# Swaps in a minibinder against the exonuclease VII small subunit

The target is the exodeoxyribonuclease 7 small subunit from Alphaproteobacteria: MTKPETSPLPENFEQAMGELETIVRQLESGQDSLENSISLYERGIQLKKYCENQLEDAQMKIEKLTFDALGAPAKSETLK

The starting design is a 71-residue minibinder: SPSIRERFEEILREHEERLREAGGDPEARAAVRREEFREKLRLLPENPDVSPREAVRLLRRLRDLYREIIR

A model of the two together, with the target as the first chain:
């Protein structure tokens, strides 16, 4: 049989944030299963990294759009 | 080392001054917010020890700032 499946990556930033908030609440509840707490913490780190990557991608898009607005060739099309 | 929360607050204060100087100019304000976003986002990978609760708070603040930038 295959090894246990790793947790799937979130579909988007908002889903990741929602799951991360749930994990925080579970960890703060003081649930006493050690194995569960370790798994939740590791998932939280994975989700944090996913969100960071998404925000870095967003930053790159913002920088590209700013460059295009300031340094891109002027629109040469004349309607009149 | 200084807490990431203290660094976030410092960055916010510095950029609030720049926002006041930009006044009502939308492009100048957007430029200030983009720089704020860049500086705050850089702090997350530099501070891998952040607790899950703090990470949620910081990520949410960054998301809200991003939404303001692209509005």
């Amino acid at each position: 049989m295959t090894k246990p499946e790793t947790s799937p990556l979130p579909e988007n930033f908002e889903q990741a944030m929602g799951e991360l908030e749930t994990i925080v609440r579970q960890l703060e509840s003081g649930q006493d299963s050690l194995e569960n707490s370790i798994s939740l913490y590791e998932r939280g780190i994975q989700l944090k990294k996913y969100c960071e990557n998404q925000l870095e991608d967003a930053q790159m898009k913002i920088e590209k759009l700013t460059f295009d607005a300031l340094g891109a060739p002027a629109k040469s099309e004349t309607l009149k | 080392s200084p807490s990431i929360r203290e660094r976030f607050e410092e960055i916010l204060r510095e950029h609030e001054e720049r926002l006041r100087e930009a006044g009502g100019d939308p492009e100048a304000r957007a430029a200030v917010r983009r720089e704020e976003f860049r500086e705050k986002l850089r702090l997350l990978p530099e501070n891998p020890d952040v607790s899950p609760r703090e990470a949620v708070r910081l990520l949410r603040r960054l998301r809200d700032l991003y939404r303001e930038i692209i509005r």

The site is mostly helical. Target F13, M17, L20, V24, C51, L55, A58 and I62 provide a largely nonpolar surface, accompanied by glutamates such as E14, E21, E28, E52 and E56. The binder meets it with helices 2 and 3, which a short loop joins.

All structures and outcomes here are computed, so anything said about binding is a prediction with no measured affinity behind it. In each round a script makes one or two swaps in the reference, the best design so far.

## The contact faces of helices 2 and 3

Round 1 makes R38Y and L44W, both in helix 2, and scores far below the reference. In the starting design, binder R38 lies against target Q59 and forms a salt bridge with target E63, while L44 rests on target E52. The variant has no reliable placement on the target, so its contacts cannot be read. Tyrosine gives up the positive charge and tryptophan needs much more room than leucine; either could be responsible.

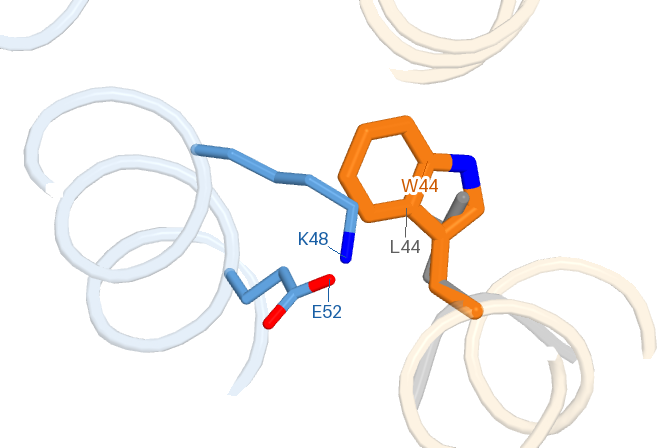
L44W beside target K48 and E52, with the old side chain in gray, the new one in orange and target residues in blue. The close-ups each come from a single predicted structure, whose polar contacts are dashed; the text counts only contacts that most of the models share.

Round 2 pairs F37I in helix 2 with Y66A in helix 3, and also scores far below the reference. Binder F37 covers target L55 and Q59, and Y66 covers target A58 and I62. With both rings gone, the complex is too uncertain to interpret. The smaller side chains probably leave this nonpolar stretch poorly covered, though their effects cannot be separated.

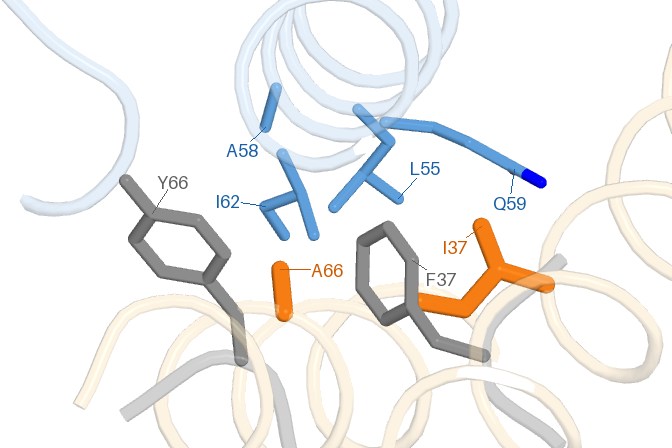
Y66A and F37I with target L55, A58, Q59 and I62.

In round 3, R63A and Y66R in helix 3 give a score far below the reference. Binder R63 does double duty, packing against target F13 and pairing with target E14, and alanine is too short for either job. Arginine at 66 would bring a charge to nonpolar target A58 and I62. Both are plausible costs, but no dependable model of the complex emerges to show them.

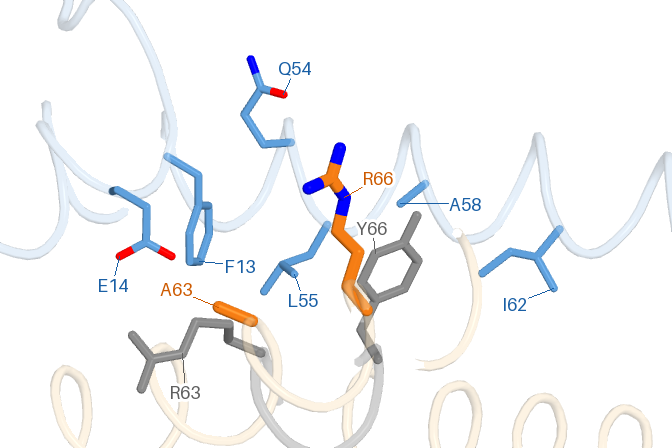
Y66R and R63A near target F13, E14, Q54, L55, A58 and I62.

Round 4 tries L44K with P52A and falls far below the reference. Binder L44 sits on target E52, and P52, at the start of helix 3, only grazes target V24 and Y41. A lysine beside a glutamate looks attractive, yet the variant finds no settled position on the target. Losing leucine's packing or proline's backbone restraint might outweigh any charge pairing.

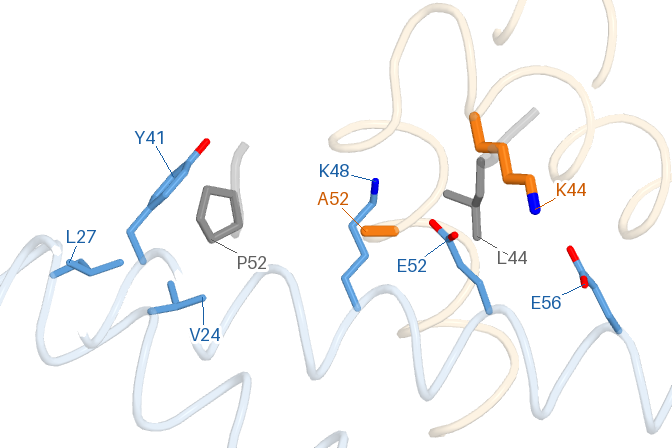
P52A and L44K laid onto the earlier design's pose, with target V24, L27, Y41, K48, E52 and E56.

Round 5 combines L59M and I69R in helix 3, and scores far below the reference. Binder L59 fits against target M17 and C51, and I69 against target I62. Methionine stays nonpolar but is more flexible, while arginine puts a charge at a hydrophobic contact. The second seems the harsher swap, but that is an inference, since neither is tested alone and the variant's placement is unreliable.

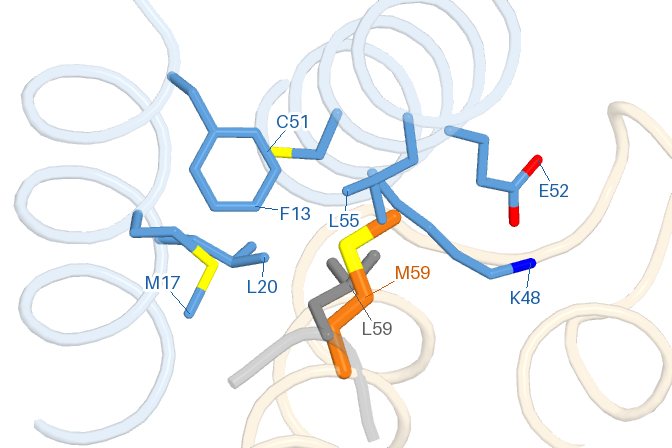
L59M laid onto the earlier design's pose, among target F13, M17, L20, K48, C51, E52 and L55.

## Helix 1, the loop and the flanks of the site

Round 6 makes H15Y in helix 1 and scores about level with the reference, so the swap is not kept. Neither histidine nor tyrosine touches the target consistently, which fits the lack of change. Binder R53 loses its packing against target V24 at no evident cost.

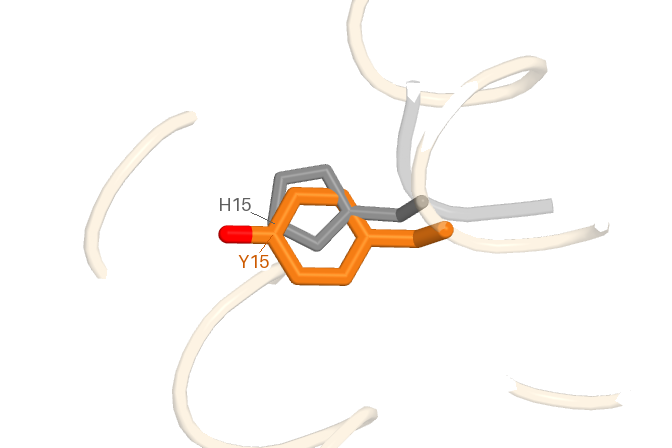
H15Y, with no target residue close enough to be drawn.

Round 7, with R34F in helix 2 and A55G in helix 3, scores far below the reference. Binder R34 lies along target I62 and hydrogen-bonds to target T66, while A55 tucks against target K48. Phenylalanine cannot make that hydrogen bond, and glycine removes the methyl group and tends to loosen a helix. The modelled complex is too uncertain to say which matters.

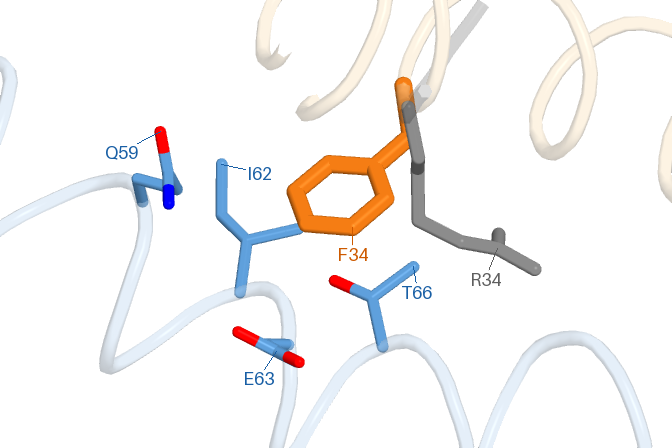
R34F facing target Q59, I62, E63 and T66.

Round 8 makes the single loop swap P48Q, and the score drops far below the reference. Binder P48 only brushes target K48, yet with glutamine there is no convincing placement at all. So light a contact does not explain the drop. Proline may instead shape the turn that holds helices 2 and 3 in register.

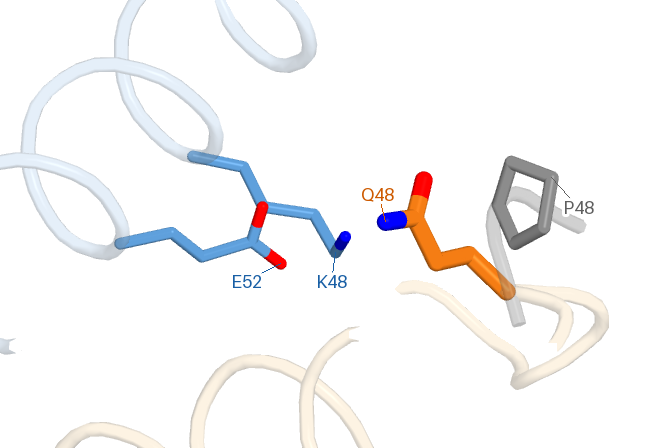
P48Q near target K48 and E52.

In round 9, R34N scores below the reference. Asparagine only skims target Q59, I62 and E63, losing arginine's packing on I62 and its hydrogen bond to target T66. Binder R53 also slips off target V24. This lone swap suggests that polarity is not enough at 34, and that the side chain needs reach too.

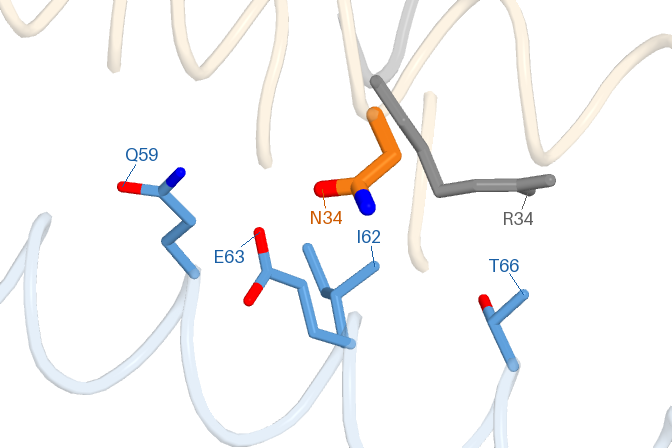
R34N with target Q59, I62, E63 and T66.

Round 10 makes R53T and R60M in helix 3 and lands below the reference. Threonine still touches target V24 and E28 but cannot keep arginine's salt bridge to E28. Methionine trades the salt bridge with target E21 for packing on target M17. Elsewhere, binder V56 picks up target V24, and R63 loses its pairing with target E14. The added nonpolar contact apparently does not repay the lost charge pairing along this acidic edge.

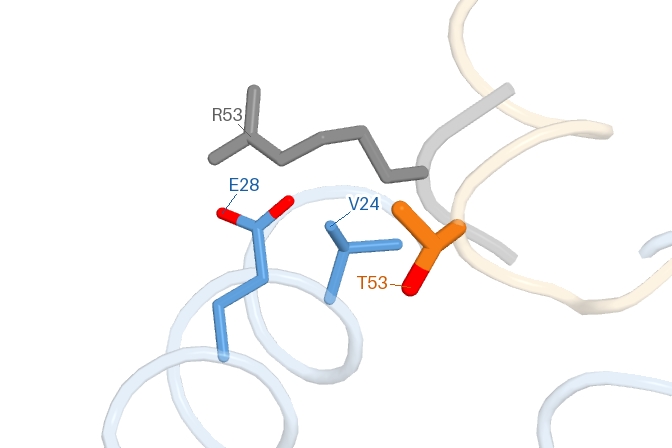
R53T beside target V24 and E28.

Round 11 joins F37L in helix 2 with R60G in helix 3, and scores far below the reference. Leucine offers target L55 and Q59 less surface than phenylalanine, and glycine forfeits the salt bridge to target E21 while probably weakening the helix. No trustworthy complex results. As in round 2, the loss of F37 comes with a second swap, so its own share is unknown.

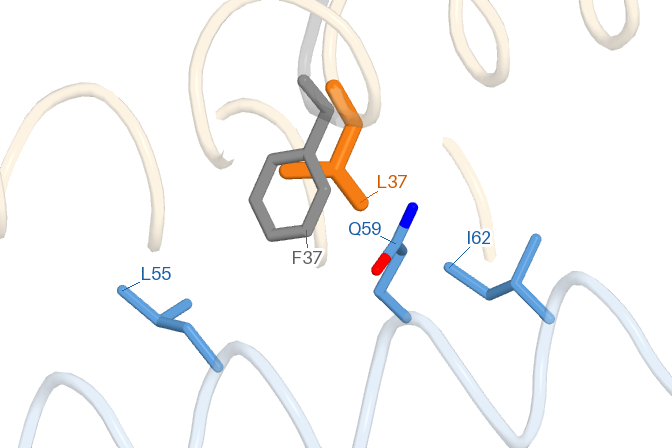
F37L against target L55, Q59 and I62.

## Along helix 2 and at the ends of helix 3

Round 12 makes P45V in helix 2 and I70M near the end of helix 3, and scores above the reference. Neither original residue has a steady contact with the target. Valine now packs against target E52 and the longer methionine reaches target L65, although binder R53 lets go of target V24. Extending the packing may help, as may removing a proline from a helix. Both swaps carry forward in the new reference, and their contributions are not separated.

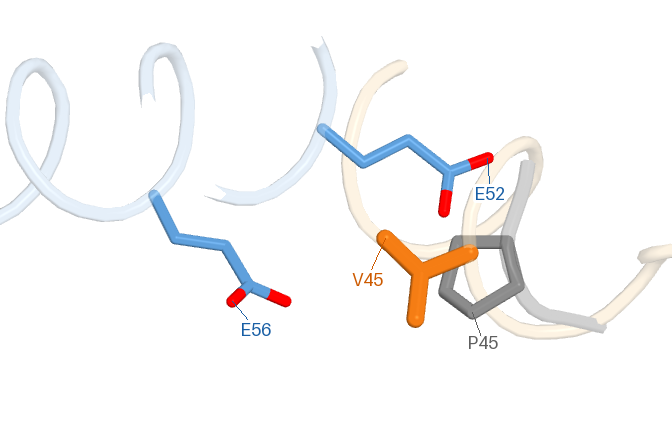
P45V next to target E52 and E56.

Round 13 tries R34H with L44K and scores far below the new reference. Histidine is probably too short to copy arginine's contacts with target I62 and T66, and lysine again replaces the leucine on target E52. The variant has no clear position on the target. L44K is shared with round 4, which casts suspicion on it, but the swap at 34 could also contribute.

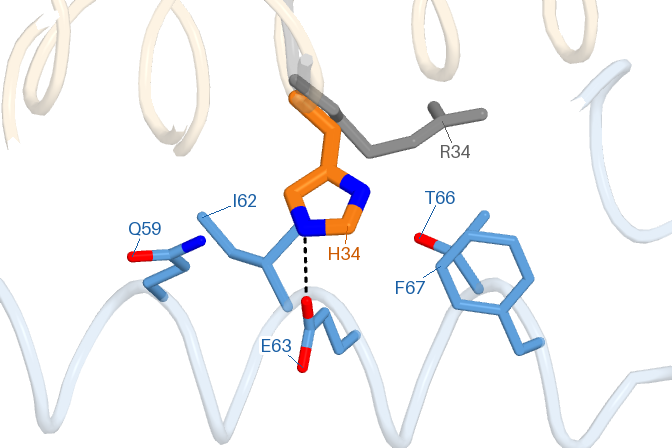
R34H near target Q59, I62, E63, T66 and F67.

Round 14, with R34K and L41M in helix 2, comes in below the reference. Lysine keeps the packing on target I62 but not the hydrogen bond to target T66. Methionine keeps leucine's contacts with target L55 and E56 and adds target Q59. Binder R38 loses its packing on Q59 and V45 comes off target E52, while the backbone of binder P48 gains a hydrogen bond to target K48. The missing bond to T66 echoes round 9, though L41M may share the blame.

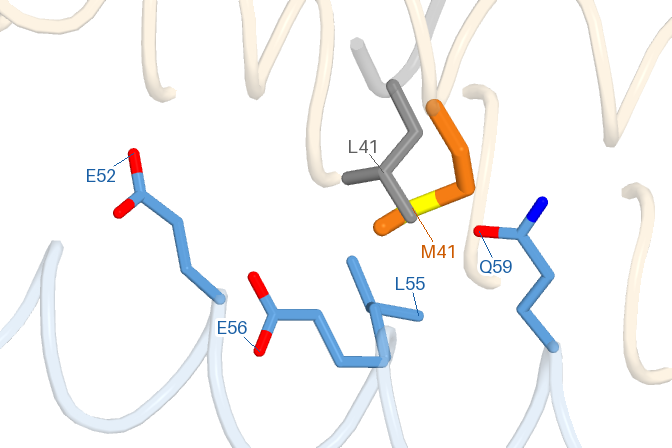
L41M with target E52, L55, E56 and Q59.

Round 15 makes K40Q alone in helix 2 and scores above the reference, replacing it. Neither lysine nor glutamine has a steady contact with the target, and the only contact change is that binder V45 leaves target E52. The contacts do not explain the gain. Removing a positive charge from an arginine-rich helix might ease repulsion within the binder.

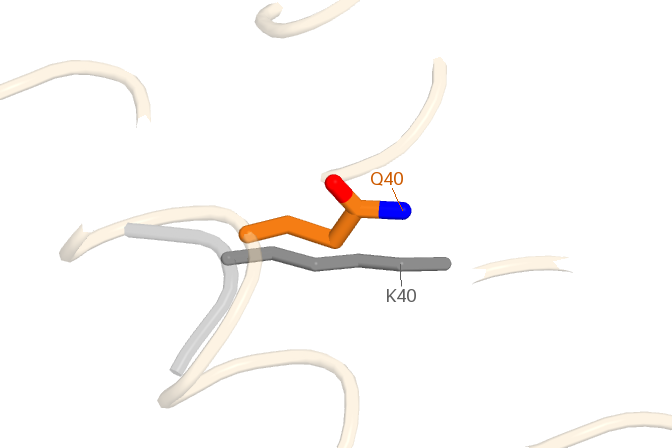
K40Q, with no target residue near enough to be drawn.

Round 16 combines E21S in helix 1 with P52L in helix 3, and scores above the reference, so both are kept. Binder position 21 has no steady target contact before or after. At 52, proline by now rests on target Y41, and leucine holds that contact while extending to target G44, whose lack of a side chain leaves room. Farther along helix 3, binder R63 gains target L9, and Y66 gains target P8 and L9. Leucine is the likelier contributor, though it is not tested alone.

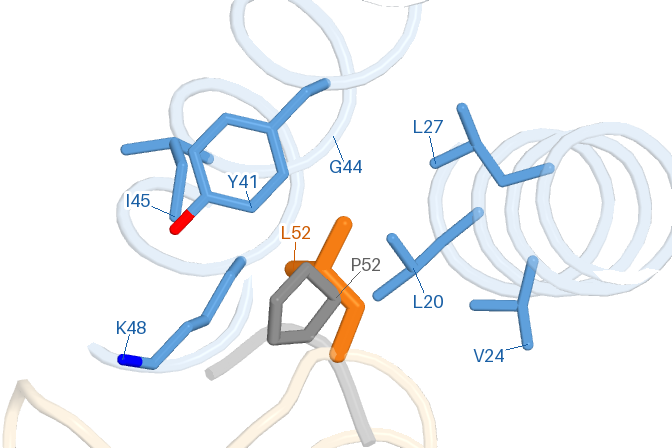
P52L among target L20, V24, L27, Y41, G44, I45 and K48.

## The whole interface

The best design is the one from round 16: SPSIRERFEEILREHEERLRSAGGDPEARAAVRREEFREQLRLLVENPDVSLREAVRLLRRLRDLYREIMR

It carries E21S, K40Q, P45V, P52L and I70M, scores far above the starting design, and has a confidently predicted interface. In this model, binder V45 rests on target E56, R53 is back on target V24, and R42 hydrogen-bonds to the backbone of target K80. The starting salt bridges from binder R38 and R67 are absent.

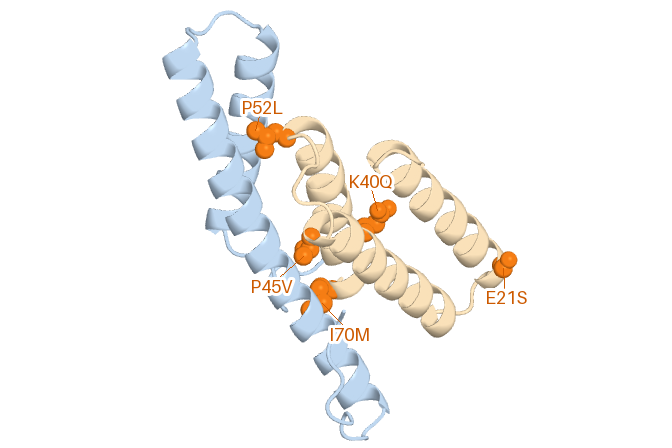
The final complex, with the target in pale blue, the binder in pale orange and the side chains that differ from the start as orange spheres.

## What this target wants from a binder

The predictions favor a nonpolar core, with aromatic rings at binder 37 and 66 over target L55, A58 and I62. Aliphatic side chains at binder 41, 56, 59, 62 and 69 complete the cover of target M17, L20, C51, L55 and I62. Around that core, the better designs keep L44 and A55 and add V45, L52 and M70. Most of this evidence comes from paired swaps, and binder 56 and 62 are never varied.

Along the acidic edge, the predictions favor arginines at binder 53, 60 and 63, opposite target E28, E21 and E14. Single swaps support arginine at 34, which spans target I62 and T66, proline at 48 in the loop, and glutamine over lysine at 40.

The changes to avoid, going by these predictions, are shrinking the aromatic rings, putting charges on the I62 patch at binder 66 or 69, placing lysine or tryptophan at 44, introducing glycine into helix 3, and replacing R34, P48 or the arginines facing the acidic edge.